# A helical minibinder on the sheet face of ribosomal protein uL23

The surface covered by this binder was a stretch of β-sheet and a neighboring helix on bacterial uL23, a protein of the large ribosomal subunit. It offered valines, a tyrosine, serines and exposed backbone, with lysines and arginines scattered around them.

Target sequence: MKQVIKAPLITEKNTYHNAAGVYVFEVDLKSSKTEVKAAVEKNFKVKVDSVRTSVCRGHSKQTKFGLTKVAYWKKAYVKLAEGEKIALFEGV

Starting binder, 92 residues: SNPYNMTLSEVVLFYKSEIEKLIDRGLIILPETQKVLDSVDGTDTDKDIDDLWDTMQSLLDTAYDNGQDEFLDEISDLQLQLFIYVMIAEAQ

Folding the sequences together gives this model.
């Protein structure tokens, strides 16, 4: 079963952007912007104005047998329509 | 200063300049990525936004490949900022 939204990314930098209606998620590596929009709208019952994604890598780590494999993951920046909120990010 | 007063063209040119500052500090940029960045001039803002986004994605990959870990957070911050300020400028 493919789960598009894996986790919210709740960090000090990311939380101050919530006042601007921007929310950051880890998403399935193979998900599209359209799939992310639909998943956020369905899972949180909100309207999404815009999505952008960024493919990120972990650090390569040198071992005595060579570099370890870098795990790719995908981050999604999601702008909600005006007046929409996702309670998990707000802490109240 | 009122950062919420920028037009889309001003946002594009501002973040082009911010990326160029990272390159001036030693962030490695591949020739094909430099060509895309150089083409950004604020005249076709939809294309320029996509080009800046793709440029930053390529810079993340190159920084990972060359062990330039000091730039990874800075590039990610610019991606988030571009996303936010494009949304603000489009809402005006």
């Amino acid at each position: 079963m493919k789960q598009v939204i894996k986790a919210p990314l709740i960090t000090e930098k990311n939380t101050y952007h919530n006042a601007a209606g921007v929310y950051v998620f880890e998403v399935d590596l193979k998900s599209s912007k359209t799939e992310v929009k639909a998943a956020v709208e369905k899972n949180f019952k909100v309207k999404v104005d815009s999505v952008r994604t960024s493919v990120c890598r972990g650090h390569s780590k040198q071992t005595k047998f060579g570099l370890t494999k870098v795990a790719y993951w995908k981050k999604a920046y999601v702008k909600l329509a005006e007046g929409e909120k996702i309670a998990l990010f707000e802490g109240v | 200063s009122n950062p919420y007063n920028m037009t889309l063209s001003e946002v594009v040119l501002f973040y082009k300049s911010e990326i160029e500052k990272l390159i001036d500090r030693g962030l490695i940029i591949l020739p094909e990525t430099q060509k895309v960045l150089d083409s950004v001039d604020g005249t076709d803002t939809d294309k320029d936004i996509d080009d800046l986004w793709d440029t930053m994605q390529s810079l993340l990959d190159t920084a990972y490949d060359n062990g330039q870990d000091e730039f990874l957070d800075e590039i990610s911050d610019l991606q988030l900022q571009l996303f936010i300020y494009v949304m603000i400028a489009e809402a005006q």

The binder met this surface with its third and fourth helices. Every binding outcome below came from a predicted interface, so structures and outcomes alike were computed, not measured. At each step, a script made substitutions in the template, meaning the best design so far. Residues belong to the binder unless marked as the target's.

## Step 1: Ile49→Lys and Leu60→Phe

Relative to the template, Ile49→Lys with Leu60→Phe was predicted to strongly disfavor complex formation. On helix 3, Ile49 had only grazed target Arg52, and Leu60 target Ser54. The variant could not be placed reliably, and such light contacts hardly explain why, although charge repulsion or crowding may have contributed.

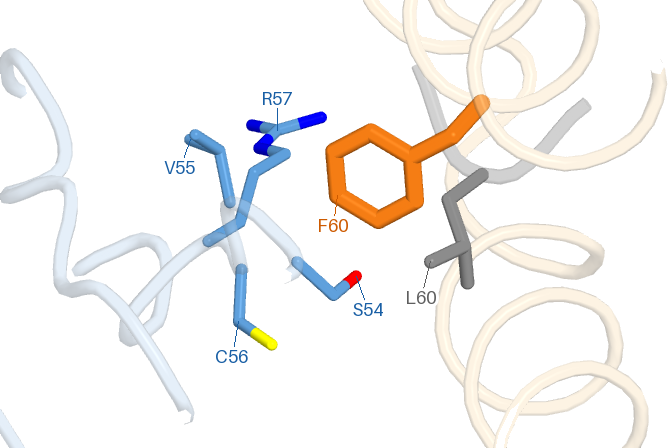
Leu60→Phe near target Ser54 to Arg57, with the old side chain gray, the new one orange and target residues blue. Only one of the repeated predictions is pictured each time, with dashes for its possible hydrogen bonds; some don't hold up in repeat predictions, and the text doesn't count them.

## Step 2: Asp77→Thr and Gln79→Ser

Once Asp77→Thr and Gln79→Ser were in the sequence, predicted affinity was much lower. On helix 4, Asp77 had formed a salt bridge with target Lys13, and Gln79 a hydrogen bond with target Ser54. No dependable binding mode emerged, perhaps because threonine lacks the charge and serine the reach.

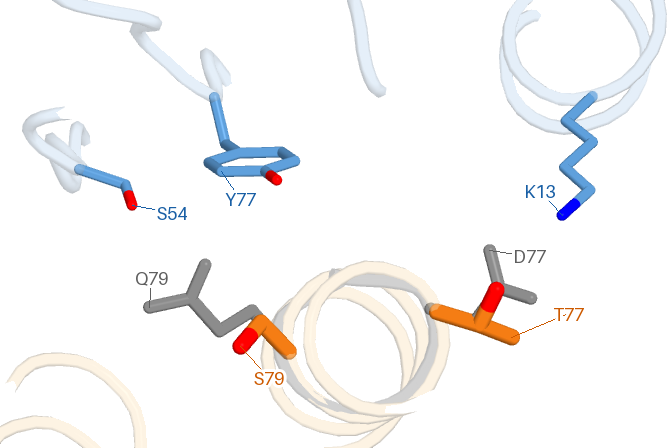
Asp77→Thr and Gln79→Ser overlaid on the earlier pose, with target Lys13, Ser54 and Tyr77.

## Step 3: Ser76→Asp and Gln79→Met

The binder was modified through Ser76→Asp and Gln79→Met, and its computed affinity rose sharply. Ser76 had merely brushed target Lys75 and Tyr77, whereas Asp76 formed a salt bridge with that lysine. Met79 lay against target Ser54, replacing the glutamine's hydrogen bond with packing. Farther along helix 4, Met87 picked up target Val22, while it and Phe83 lost target Ser50.

The added charge pair is an attractive explanation on so basic a surface, but methionine is also cheaper to bury than an amide, and the two effects were not separated. This variant became the template.

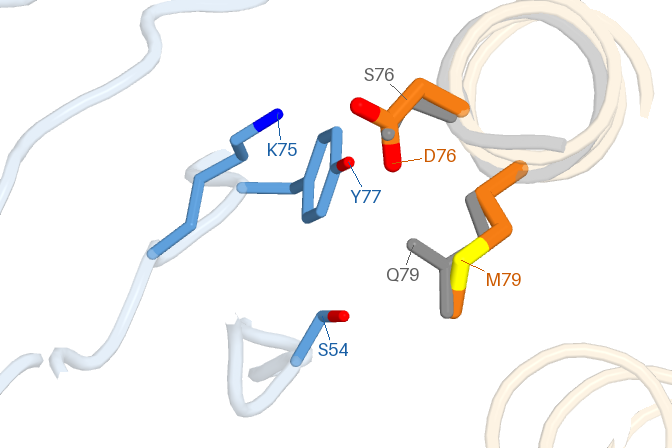
Ser76→Asp and Gln79→Met beside target Ser54, Lys75 and Tyr77.

## Step 4: Asp65→Ser and Asp77→Ile

Asp65→Ser with Asp77→Ile was flagged for a large predicted loss of affinity. Asp65 had paired with target Arg57, and Asp77 with target Lys13. Their neutral replacements scarcely reached those partners, suggesting that at least one of the salt bridges mattered.

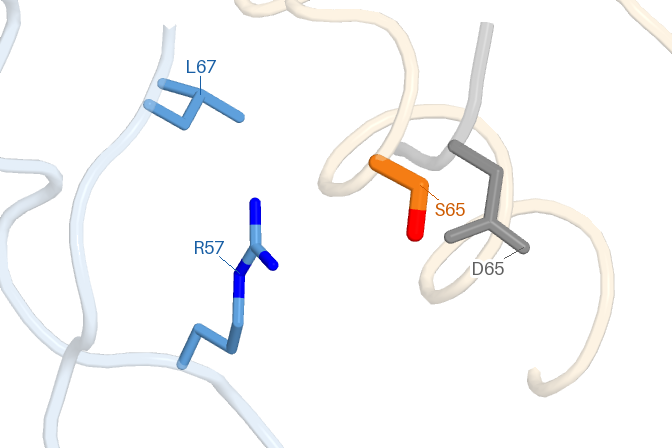
Asp65→Ser with target Arg57 and Leu67.

## Step 5: Thr7→Ser and Ile84→Phe

Thr7→Ser and Ile84→Phe were tried, and modelled binding held about steady. Loop position 7 made no lasting target contact with either side chain. Phe84 kept the isoleucine's contact with target His17 but exchanged target Val22 for Ala20, while Met87 shifted from target Val22 to Ser50. This patch apparently accommodated a larger hydrophobic group without rewarding it, and the template stayed as it was.

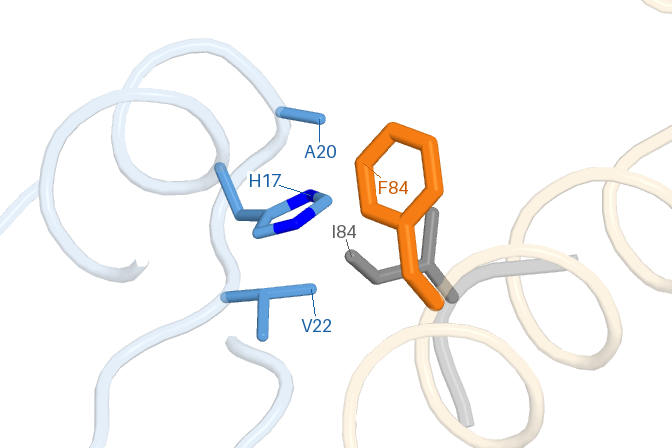
Ile84→Phe among target His17, Ala20 and Val22.

## Step 6: Trp53→Ala and Gln57→Thr

Compared with the template, Trp53→Ala with Gln57→Thr seemed, in the prediction, to disfavor the complex heavily. Trp53 had rested on target Arg52 and Tyr77 and hydrogen-bonded to the backbone of target Thr53. One turn along, Gln57 had bonded to target Ser54 and the backbone of target Val55. The variant found no convincing placement, presumably because the shorter side chains could not reach this strand.

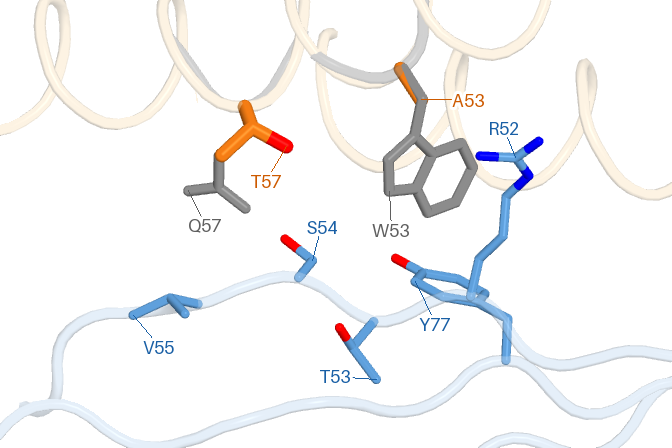
Trp53→Ala and Gln57→Thr overlaid on the earlier pose, with target Arg52 to Val55 and Tyr77.

## Step 7: Met79→Asn and Phe83→Ile

With Met79→Asn and Phe83→Ile in place, expected affinity was far lower. Met79 had covered target Ser54, and Phe83 had nestled among target Val22, Arg52, Tyr77, Val78 and Lys79. The new arrangement was uncertain. Isoleucine probably could not fill in for a broad, flat ring, and asparagine is shorter and more polar than methionine.

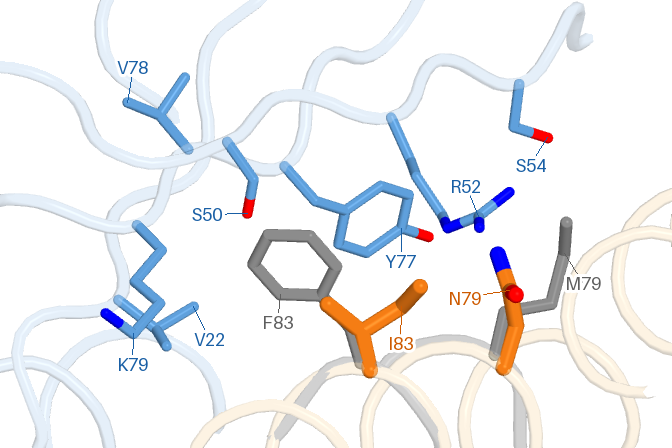
Met79→Asn and Phe83→Ile overlaid on the earlier pose, with target Val22, Arg52, Ser54 and Tyr77 to Lys79.

## Step 8: Trp53→Tyr and Phe83→Met

Trp53→Tyr and Phe83→Met were introduced, and predicted affinity fell steeply. Both original rings had leaned on target Arg52 and Tyr77, and without them no reliable complex was modelled. The exchanges look conservative, but tyrosine puts its hydrogen-bond donor elsewhere and methionine has no aromatic face, so exact shape may have mattered at one or both sites.

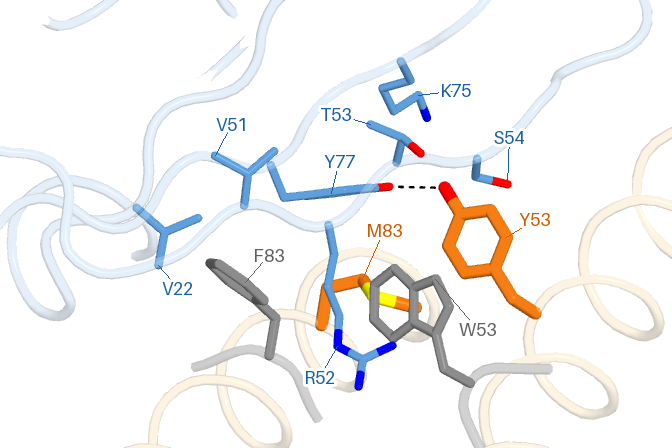
Trp53→Tyr and Phe83→Met near target Val22, Arg52, Thr53 and Tyr77.

## Step 9: Gln57→Leu and Leu80→Gln

For Gln57→Leu with Leu80→Gln, the prediction flagged a severe affinity loss. Leucine's side chain cannot make the hydrogen bonds that Gln57 had offered target Ser54 and Val55. Conversely, glutamine brought a polar amide to where Leu80 had sat against target Lys13, His17 and Tyr77. Either mismatch could explain why the variant had no well-defined position on the target.

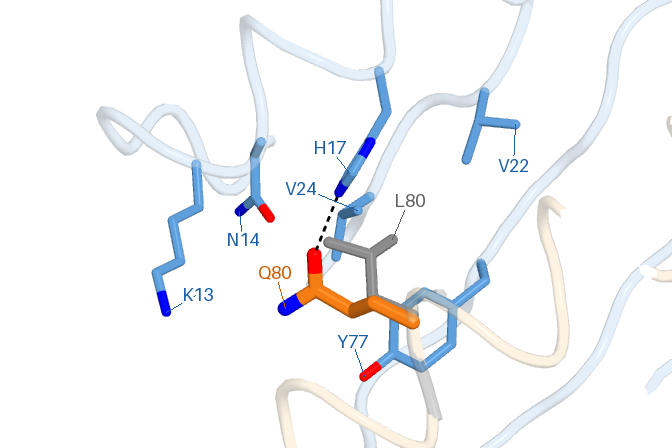
Leu80→Gln among target Lys13, His17, Val22 and Tyr77.

## Step 10: Asp50→Glu and Met79→Ser

When Asp50→Glu and Met79→Ser were tried, modelled binding dropped a long way. Asp50 had formed a salt bridge with target Arg52, and Met79 had pressed against target Ser54; the variant's geometry was too doubtful to read. Since glutamate keeps the charge, the likelier causes were its extra length or the loss of methionine's bulk.

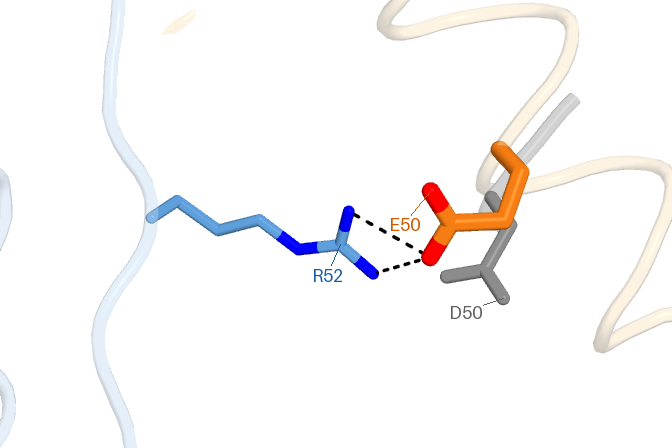
Asp50→Glu beside target Arg52.

## Step 11: Leu59→Ile and Met87→Ala

Relative to the template, Leu59→Ile with Met87→Ala was predicted to favor complex formation. Position 59 had no persistent target contact before or after. Met87 had touched target Ala20, Val22 and Lys79, and alanine retained only the lysine.

The contacts do not explain the gain. Alanine suits a helix and has no flexible chain to immobilize, but an effect of Ile59 within the binder was also possible. Both substitutions were carried into the new template.

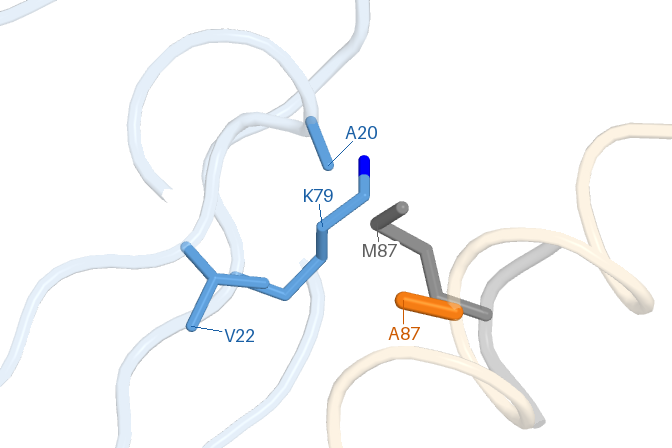
Met87→Ala with target Ala20, Val22 and Lys79.

## Step 12: Asp50→Trp and Trp53→Ile

Once the sequence carried Asp50→Trp and Trp53→Ile, computed affinity was much lower. The pair removed both the acid that had engaged target Arg52 and the indole that had contacted target Arg52, Thr53 and Tyr77. No trustworthy pose remained, so a tryptophan one turn earlier apparently could not compensate.

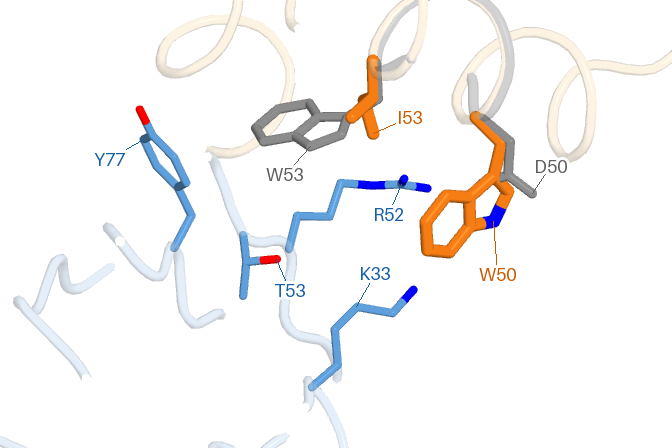
Asp50→Trp and Trp53→Ile overlaid on the earlier pose, with target Lys33, Arg52, Thr53 and Tyr77.

## Step 13: Ile49→Trp and Asp65→Tyr

Ile49→Trp with Asp65→Tyr was flagged for a predicted loss of affinity. Trp49 settled against target Arg52, which isoleucine had only skimmed, and new packing appeared between Gln57 and target Ser54 and between Tyr64 and target Cys56. Tyr65, however, gave up the salt bridge to target Arg57 and found no stable partner. The lost charge pair may have outweighed the extra packing.

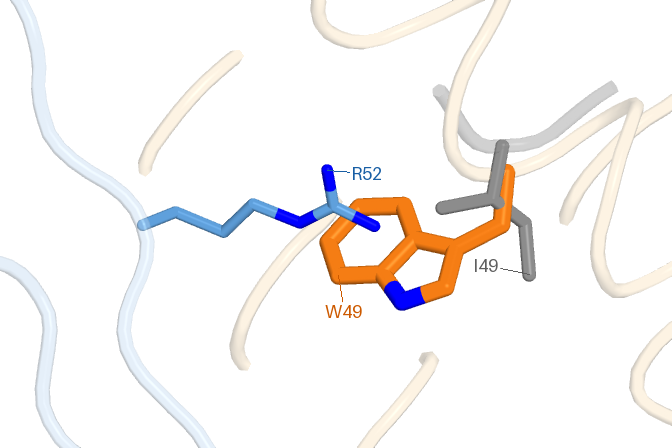
Ile49→Trp beside target Arg52.

## Step 14: Asp50→Trp and Tyr64→Gln

Asp50→Trp and Tyr64→Gln were tried, and binding dropped sharply in the model. Gln64 preserved the tyrosine's packing and backbone hydrogen bond with target Arg57. Trp50 made only glancing contact with target Lys33 and Arg52, where aspartate had paired with the arginine. That points toward position 50, though a cost from losing the tyrosine ring cannot be excluded.

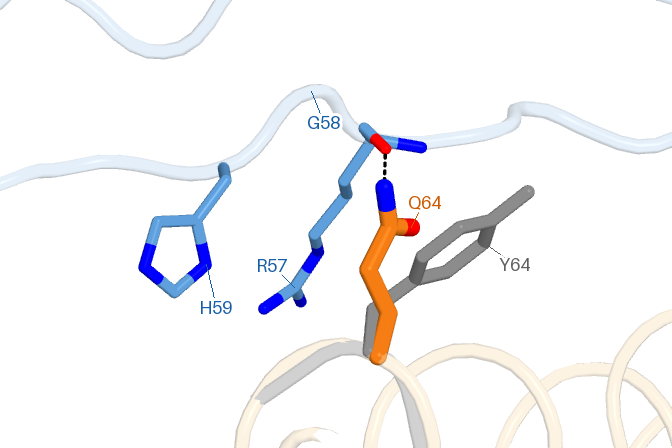
Tyr64→Gln with target Arg57, Gly58 and His59, the old binder overlaid on the new pose.

## Step 15: Gln57→Val and Asp61→Pro

Against the template, Gln57→Val with Asp61→Pro was expected to disfavor the complex greatly. Val57 lost the hydrogen bonds to target Ser54 and Val55, and Met79 also came away from that serine. Position 61 only grazed the target before and after, but proline lacks a backbone NH and may have distorted helix 3.

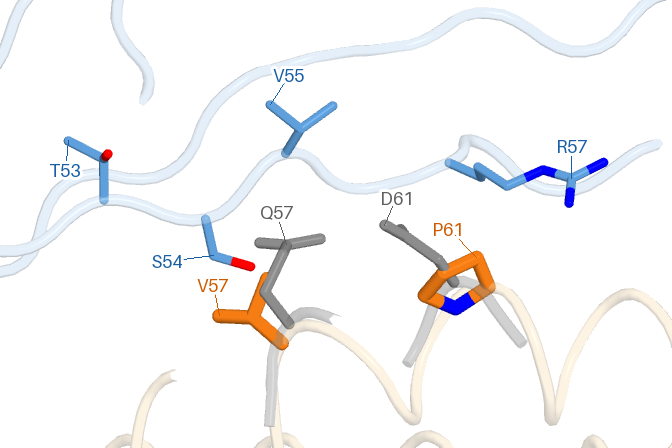
Gln57→Val and Asp61→Pro along target Thr53, Ser54, Val55 and Arg57.

## Step 16: Asp65→Phe and Ile84→Gln

With Asp65→Phe and Ile84→Gln in the sequence, predicted affinity was far lower. Phenylalanine could not reproduce the salt bridge to target Arg57, and glutamine put a polar group where Ile84 had met target His17 and Val22. Both were plausible causes, but the variant could not be positioned with confidence.

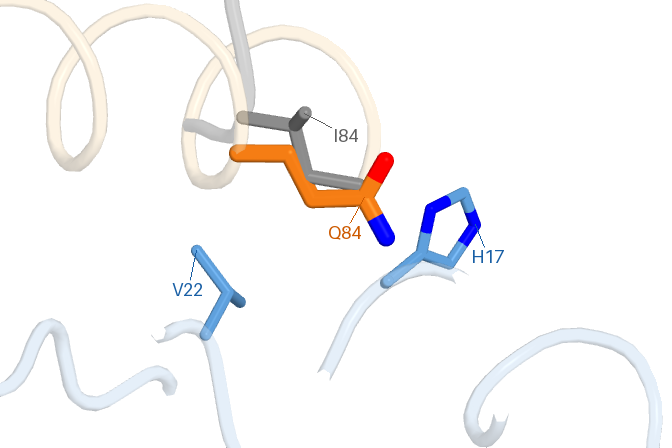
Ile84→Gln overlaid on the earlier pose, with target His17 and Val22.

## The final design and what the target wants

The best design was the template from step 11, carrying Leu59→Ile, Ser76→Asp, Gln79→Met and Met87→Ala. Its predicted binding was far better than the starting design's, and its interface was modelled with confidence.

Final sequence: SNPYNMTLSEVVLFYKSEIEKLIDRGLIILPETQKVLDSVDGTDTDKDIDDLWDTMQSILDTAYDNGQDEFLDEIDDLMLQLFIYVAIAEAQ

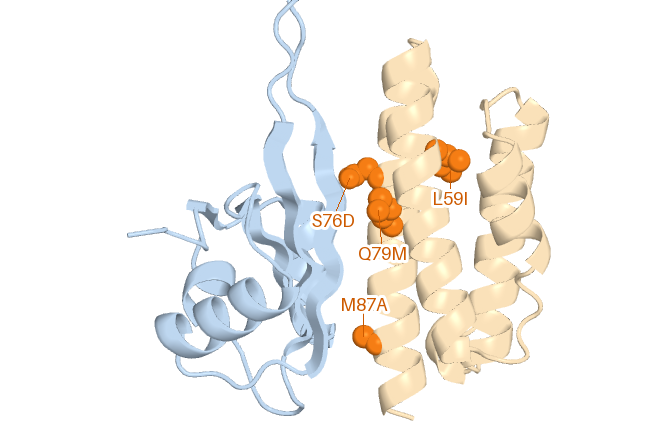
The whole final complex, with the target pale blue, the binder pale orange and side chains that differ from the start as orange spheres.

Because substitutions came in pairs, the preferences of single positions remain inferences. The predictions favored an aromatic center, Trp53 and Phe83, against target Arg52 and Tyr77, with Gln57 hydrogen-bonding to target Ser54 and the adjacent backbone. Beside these they favored nonpolar side chains: Met79, Leu80, and either isoleucine or phenylalanine at 84. A small alanine sufficed at 87, and Tyr64 lay against target Arg57.

Around that center, they favored aspartates at binder positions 50, 65, 76 and 77, facing target Arg52, Arg57, Lys75 and Lys13 respectively. They argued against trading salt bridges for bulk, shrinking the central rings, putting polar residues at 79, 80 or 84, replacing Gln57, or placing proline within helix 3.